The target is a bacterial Zn-dependent protease.

Target sequence: MADNWSHILALAQEEVRATLDELPSELRERALPLPVVYERVPNEALVADAIEPDTLGLFVGEAFPDGEGGPSPLPPQIILFLENLWDFAEGDEEVYLDEVHVTYIHELGHYLGLNEEELDARGLL

Starting binder sequence: SLTPEQREGREEARKHLAEIMELAKGLSIQEQAEIYIIHSMIQNLFGVDAEKAQEMLDRSMEAKTGEEALEKLREIFEENREFFEEAYGNR

A model of the two together, with the target as the first chain:
């Protein structure tokens, strides 16, 4: 496959920006300071740590509120694996942008402390 | 990639998302995020299974308070857990 990194990177950066603009204000305030890192695929260290090689995105670090602002031992961040997202979309730019959006929102949910099935099912808050 | 009908349902869901988030004001940040995320999943399902997405949207539209919205969205998620996990799991 020809290397189109700069193209898919630019598309993902714009989609994340658009997603941030669409968030309700209280959620957007929490999301804005959270770094988003763009990688091609998971690196060898992540795969050794049991991250699937075809993983689309990842949240690392402490969740909100412990990870919000200020110094912390593990700075929170979202990582998007853009070649995996592009492969998932099979070269369809509309599908790629949708998957970037969905993956970003899912990883933001981890930062906000959501485990949509476990928190809900157990009543944990 | 989406048909006109799928786009129309997605747009209806997007408009309702704004309304449901207004109802959610006053809930905790985690509760607001939960509503947003589940509702956004429903919006995207119009490209996967529009009939199921429409049923879920119609149920969520019955909510009249933020607390009702959260309860209904949690019920929708649990009733369709396998479907959501298949569509959105391992992100």
């Amino acid at each position: 496959m020809a290397d189109n990194w700069s193209h898919i990177l630019a598309l993902a950066q714009e989609e994340v920006r658009a997603t941030l603009d669409e968030l309700p204000s209280e959620l957007r305030e929490r999301a804005l300071p959270l770094p988003v890192v763009y990688e091609r695929v998971p690196n060898e260290a992540l795969v050794a740590d049991a991250i699937e090689p075809d993983t689309l995105g990842l949240f690392v670090g402490e969740a909100f509120p412990d990870g919000e602002g200020g110094p912390s031992p593990l700075p929170p961040q979202i990582i998007l694996f853009l070649e995996n997202l592009w492969d998932f979309a099979e070269g369809d730019e509309e599908v790629y942008l949708d998957e970037v959006h969905v993956t970003y929102i899912h990883e933001l949910g981890h930062y906000l402390g959501l485990n949509e099935e476990e928190l809900d099912a157990r009543g944990l808050l | 990639s989406l048909t006109p009908e799928q786009r129309e349902g997605r747009e209806e869901a997007r408009k309702h998302l704004a309304e449901i988030m207004e109802l959610a004001k006053g809930l905790s940040i985690q509760e607001q995020a939960e509503i947003y995320i589940i509702h956004s999943m429903i919006q995207n399902l119009f490209g996967v299974d529009a009939e199921k997405a429409q049923e879920m949207l119609d149920r969520s539209m019955e909510a009249k308070t933020g607390e009702e919205a959260l309860e209904k969205l949690r019920e929708i998620f649990e009733e369709n857990r396998e479907f959501f996990e298949e569509a959105y799991g391992n992100r």

All structures and binding changes here come from a model's predictions of each variant's interface, not from measurements.

## Mutant 1

Q: What does S1Q+I29P do to the starting binder, our first reference?

A: It ranks far lower. In the reference, binder Ser1 hydrogen-bonds to target Glu94, and Ile29, in binder helix 2, rests against target Glu26, Arg30 and Phe64. The mutant cannot be placed reliably. Proline may disturb that packing, but either edit could be responsible.

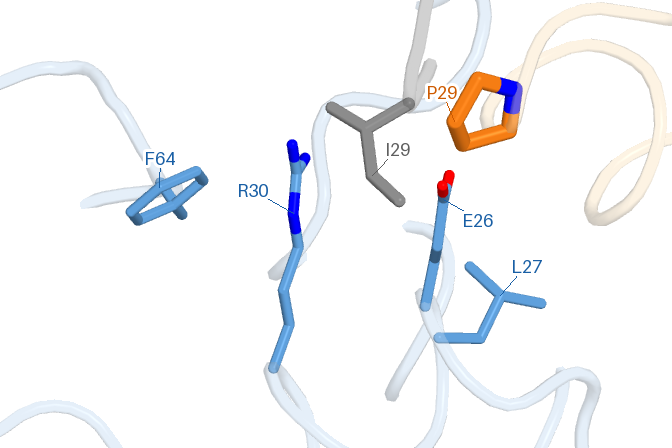
I29P beside target Glu26, Arg30 and Phe64, with the old side chain gray, the new one orange and target residues blue. In every panel, a dashed line is a polar contact in that particular model; the description keeps to bonds found in a majority of the models.

## Mutant 2

Q: How does Q30E+E82D, in helices 2 and 4, fare?

A: It underperforms in silico, and its position on the target is uncertain. Binder Gln30 only grazes target Leu112 and Leu114, and binder Glu82 has no lasting partner, so the original contacts explain little.

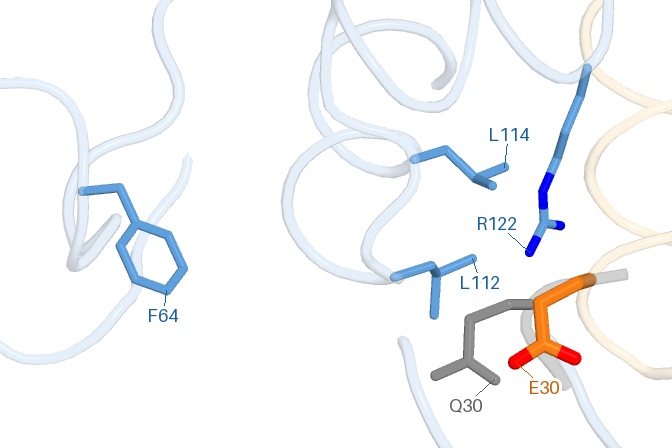
Q30E with target Phe64, Leu112, Leu114 and Arg122.

## Mutant 3

Q: What about Q30E+F77W, which puts tryptophan in helix 4?

A: The modelled interface deteriorates sharply, leaving no dependable binding mode. Binder Phe77 has no steady target contact to lose, so the cause may be its replacement's bulk or the new charge at position 30.

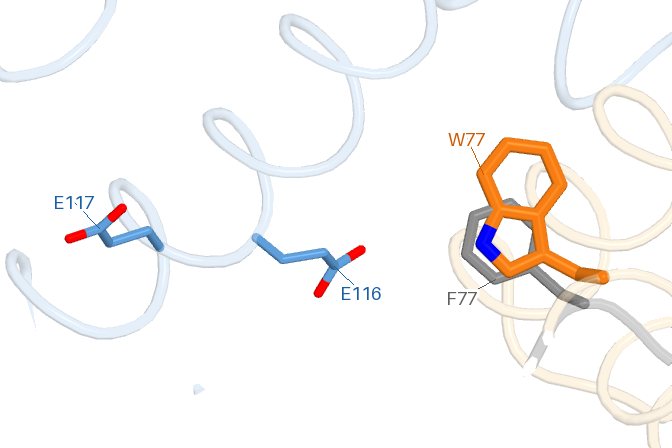
F77W with target Glu116 and Glu117.

## Mutant 4

Q: Where does R10N+I29D rank?

A: Far lower, with no trustworthy placement. The edits remove the charge that lets Arg10, in binder helix 1, pair with target Asp98, and put an acid where binder Ile29 meets target Glu26. Lost attraction and added repulsion are both plausible causes.

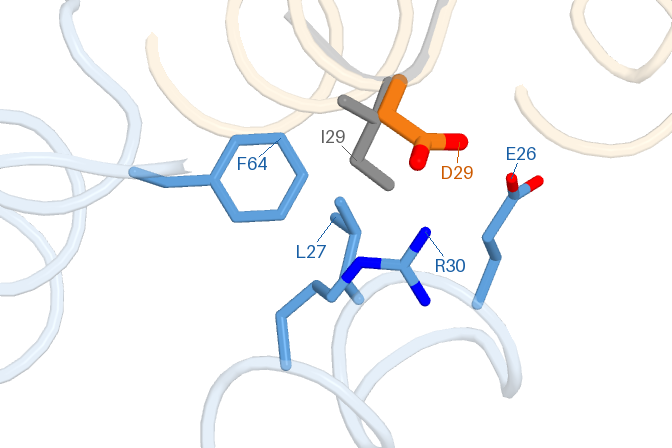
I29D overlaid on the reference pose, with target Glu26, Arg30 and Phe64.

## Mutant 5

Q: What happens with I29V+F77K?

A: This mutant ranks higher and becomes the reference. The shorter binder Val29 still lies against target Glu26 and Arg30, though no longer Phe64, and binder Ala33 gains contact with target Leu27. Valine may let the helix settle more snugly. Binder Lys77 makes no steady target contact, but its contribution cannot be separated out.

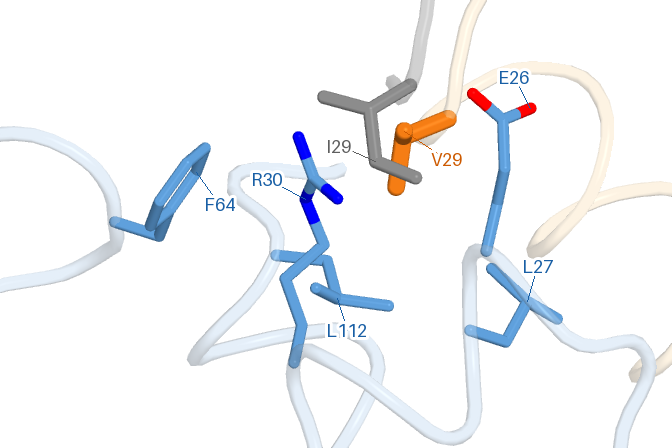
I29V with target Glu26, Leu27, Arg30 and Phe64.

## Mutant 6

Q: Is M21Y+I37Y expected to help or hurt?

A: It is expected to hurt badly. In the reference, binder Met21 in helix 1 touches target Pro24, and binder Ile37 in helix 2 sits against target Ile105 and Gly109. Tyrosine may be too large for either site, though the mutant's placement is too uncertain to tell.

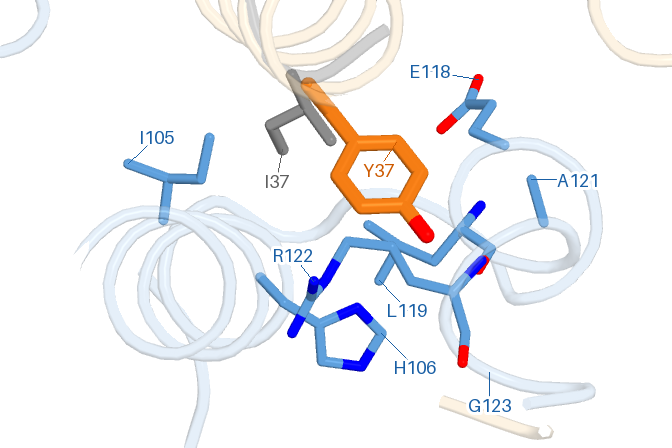
I37Y overlaid on the reference pose, with target Ile105, His106 and Leu119.

## Mutant 7

Q: How does the helix 2 pair Q30F+M41V compare?

A: It underperforms heavily in silico. Binder Phe30 leans on target Asn115 and Glu116, whereas glutamine only brushes Leu112 and Gly113; binder position 41 stays out of steady contact. The binder shifts, and its Ser1 and Arg7 let go of target Glu94. New contacts with target Val95, Glu99 and Val102 apparently do not compensate.

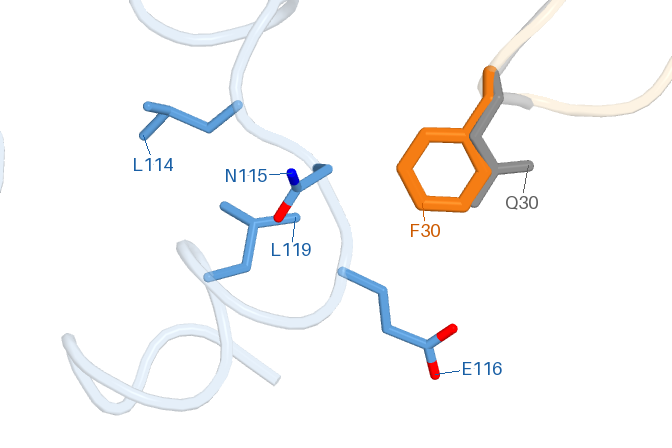
Q30F with target Asn115 and Glu116, the reference overlaid on the new pose.

## Mutant 8

Q: What comes of Q30E+K77F, which restores the original phenylalanine?

A: It ranks far lower. Binder Glu30 forms a salt bridge with target Arg30, but the binder moves and its Ser1 loses the hydrogen bond to target Glu94. Binder Phe77 finds no steady partner. Q30E is common to three lower-ranking mutants, which makes it suspect, although it never appears alone.

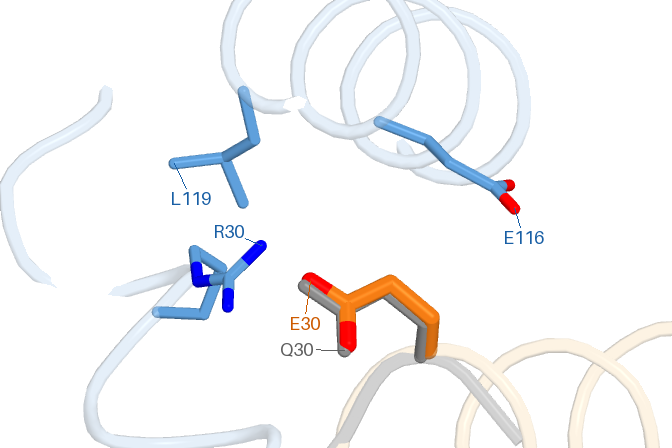
Q30E with target Arg30, Glu116 and Leu119, the reference overlaid on the new pose.

## Mutant 9

Q: What does the single edit Y36H do in helix 2?

A: The modelled interface deteriorates greatly, and no reliable arrangement emerges. Binder Tyr36 nestles among target Leu23, Pro24, Leu27 and Ile105 while hydrogen-bonding to Glu22. Histidine is aromatic too, but is probably too small and polar for this hydrophobic patch.

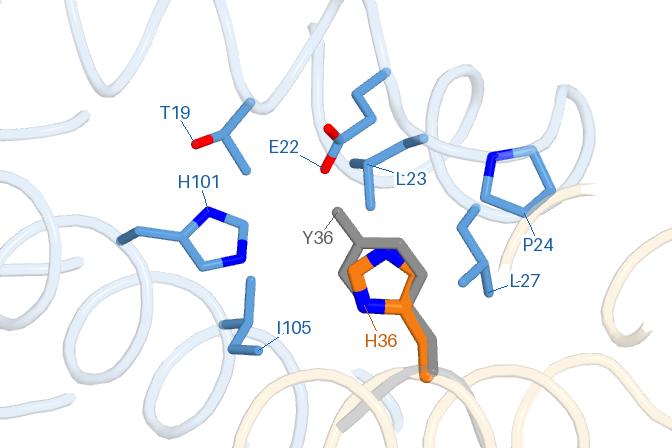
Y36H overlaid on the reference pose, with target Glu22, Leu23, Pro24, Leu27 and Ile105.

## Mutant 10

Q: How does V29K+F84W perform?

A: It ranks far below the reference. Binder Lys29 merely skims target Ser25 and Glu26, giving up valine's packing, perhaps because a long, positive side chain sits poorly beside target Arg30. Trp84, in binder helix 4, adds no steady contact. The binder shifts, and its Gln32 loses the hydrogen bond to target Glu26.

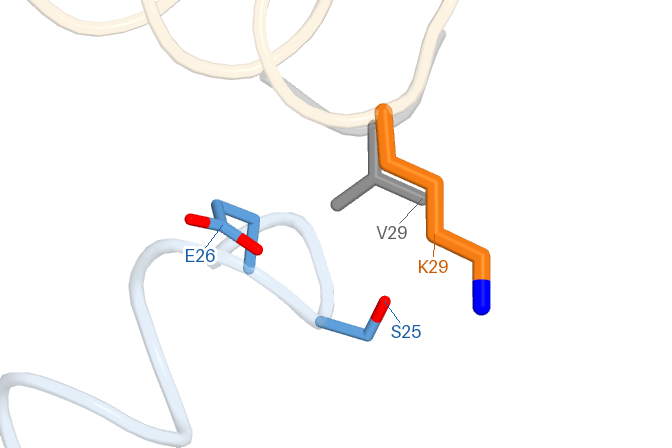
V29K with target Ser25 and Glu26, the reference overlaid on the new pose.

## Mutant 11

Q: And V29A+K77F?

A: This pair is expected to hurt severely, and the binder's placement becomes doubtful. Alanine lacks the branches with which binder Val29 reaches target Glu26 and Arg30. Lost packing is a reasonable explanation, but the reversal at position 77 may also matter.

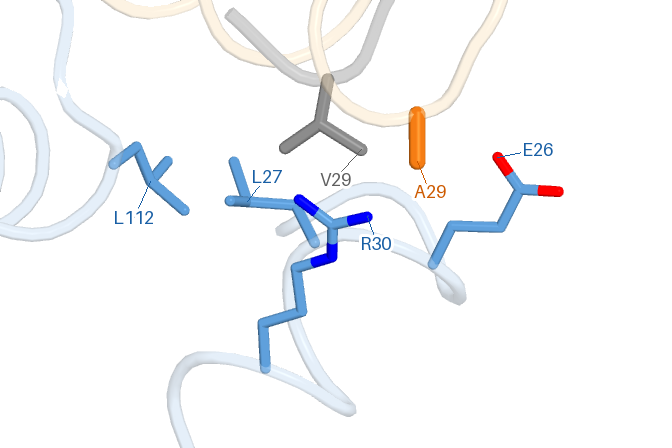
V29A with target Glu26, Leu27, Arg30 and Leu112.

## Mutant 12

Q: Does Q32R, in helix 2, change the ranking?

A: Yes, it ranks lower. Binder Arg32 turns glutamine's hydrogen bond with target Glu26 into a salt bridge, and the binder repositions. Its Asn90 gains hydrogen bonds to the target backbone at Asp54 and Leu56, but its Tyr36 leaves target Ile105. That lost hydrophobic contact may outweigh the polar gains.

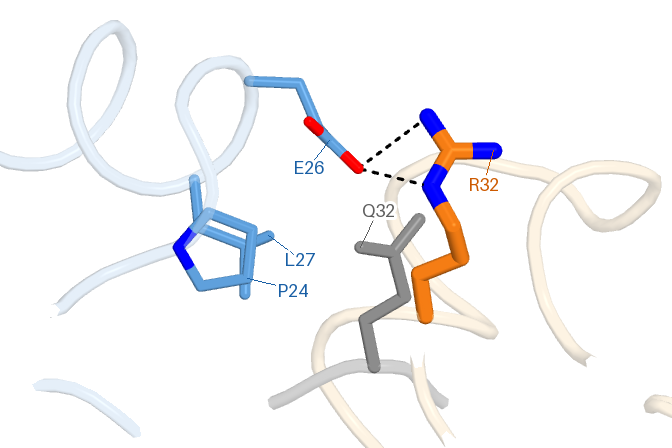
Q32R with target Pro24, Glu26 and Leu27.

## Mutant 13

Q: What follows from S60L+A87R, in helices 3 and 4?

A: The modelled interface improves greatly, and both edits join the reference. Unlike alanine, binder Arg87 reaches the target, lying against Phe88 and forming a salt bridge with Glu99. Binder Arg10 also pairs with target Glu94, and binder Asn90 bonds to the target backbone at Asp54 and Leu56. Binder position 60 has no steady contact before or after, so arginine is the likelier contributor, though it is not tested alone.

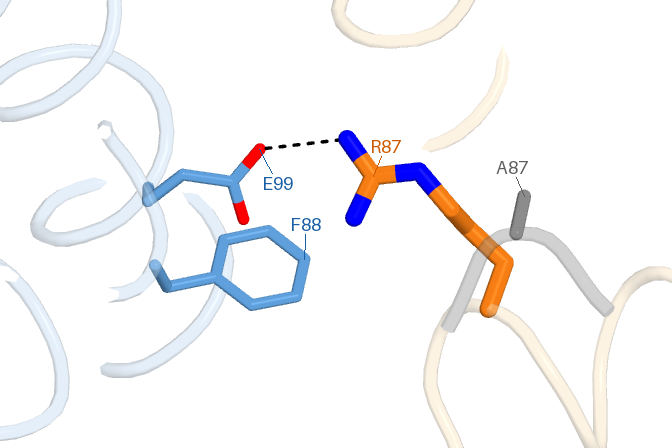
A87R with target Phe88 and Glu99, the previous reference overlaid on the new pose.

## Mutant 14

Q: How does E34D+I37G, in helix 2, turn out?

A: It underperforms by a wide margin in silico. Binder Gly37 loses isoleucine's contact with target Ile105 and scarcely reaches Gly109; binder position 34 has no steady partner either way. The binder shifts, and its N-terminus loses contacts with target Asp92 and Glu94. Glycine may both leave a gap and loosen the helix.

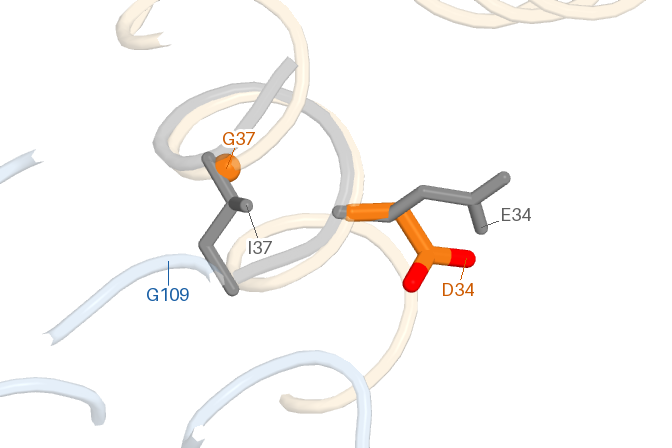
E34D+I37G with target Gly109, the reference overlaid on the new pose.

## Mutant 15

Q: What is the effect of L27S+R87K?

A: It is expected to hurt. Binder Lys87 keeps the salt bridge to target Glu99 but loses target Phe88, suggesting that arginine offers useful shape as well as charge. Binder Arg10, Asn90 and Arg91 also lose contacts. Binder loop position 27 only grazes target Glu26 with either residue, yet may share the blame.

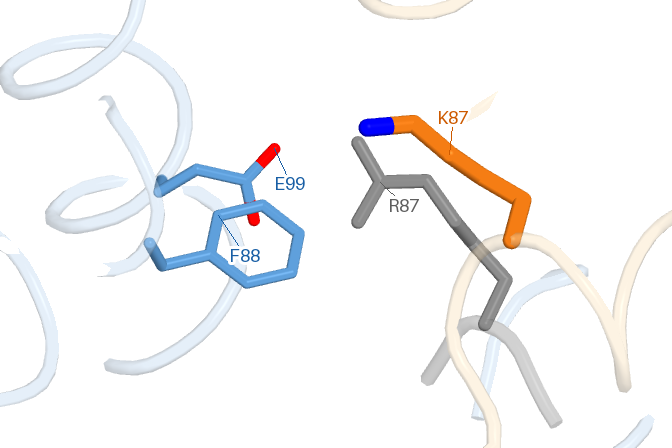
R87K with target Phe88 and Glu99.

## Mutant 16

Q: Where does L2F+K77F land?

A: It ranks about level, and the reference stays. Phe2, in the binder's N-terminal loop, keeps leucine's backbone hydrogen bond and packing with target Glu94 and extends to Val95 and Asp98. Binder Phe77 again lacks a steady partner. Elsewhere, new hydrogen bonds may be offset by losses, including the bridge from binder Arg10 to target Glu94.

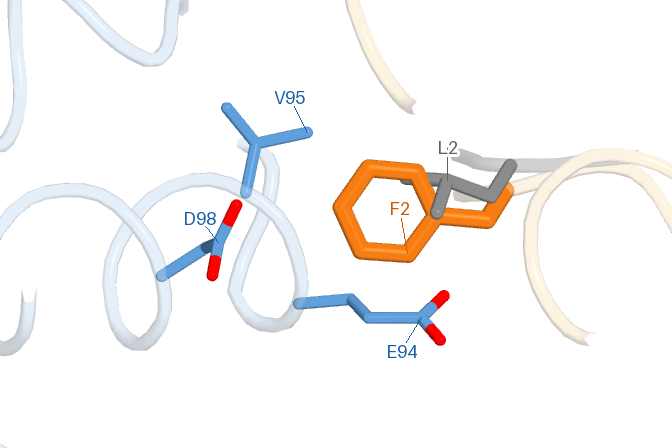
L2F with target Glu94, Val95 and Asp98.

## Mutant 17

Q: What does I37V do on its own?

A: It outperforms the reference in silico and is kept. Binder Val37 preserves the contact with target Ile105. Binder Gln30 now meets target Gly113 and hydrogen-bonds to the Leu114 backbone, while binder Ala33 trades target Leu27 for Leu112. The slightly smaller side chain may let neighbouring turns of helix 2 approach the target.

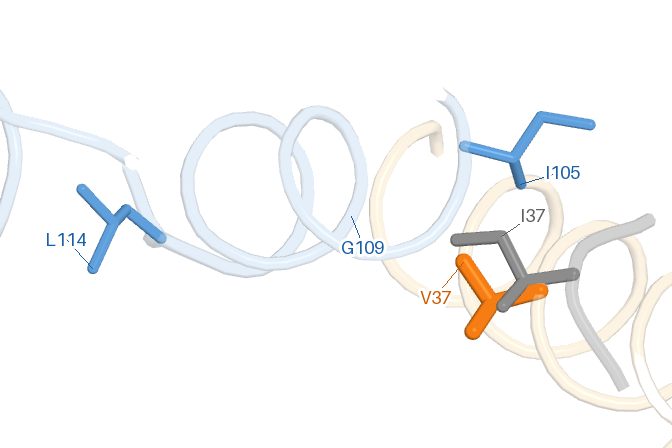
I37V with target Ile105, Gly109 and Leu114.

## What the predictions favor

The best design carries I29V+I37V+S60L+F77K+A87R. It ranks far higher than the start, and its interface is predicted with confidence.

Final binder sequence: SLTPEQREGREEARKHLAEIMELAKGLSVQEQAEIYVIHSMIQNLFGVDAEKAQEMLDRLMEAKTGEEALEKLREIKEENREFFEERYGNR

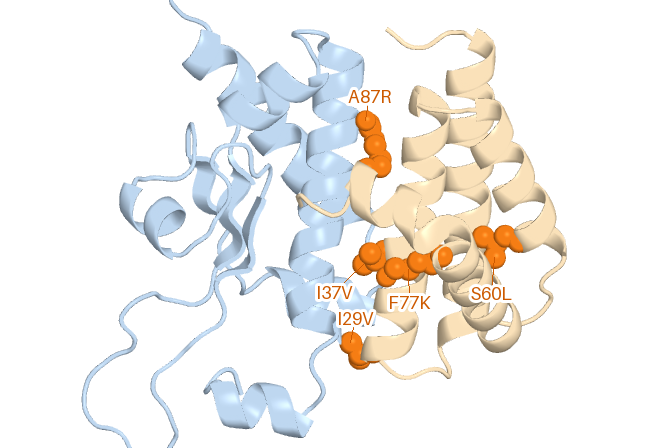
The final complex, with the target pale blue, the binder pale orange and side chains that differ from the start as orange spheres.

Along binder helix 2, the predictions favor tyrosine at 36 for the hydrophobic patch of target Leu23, Pro24, Leu27 and Ile105. Compact, branched valines suit position 37, against target Ile105, and probably 29, against target Glu26 and Arg30. Neutral glutamines at 30 and 32 supply hydrogen bonds.

Elsewhere they favor arginines facing the target's acids: binder Arg7 and Arg10 at target Glu94, with Arg10 also reaching Asp98, and binder Arg87 at target Glu99 and Phe88. The binder's tail, Asn90 and Arg91, adds hydrogen bonds and packing around target Leu56.

The predictions disfavor histidine at binder position 36 and arginine at 32. With less certainty, because the edits come in pairs, they also disfavor proline, alanine or a charge at 29, glutamate or phenylalanine at 30, glycine or tyrosine at 37, and lysine at 87. An added salt bridge or aromatic contact is not expected to help when it displaces contacts the binder already makes.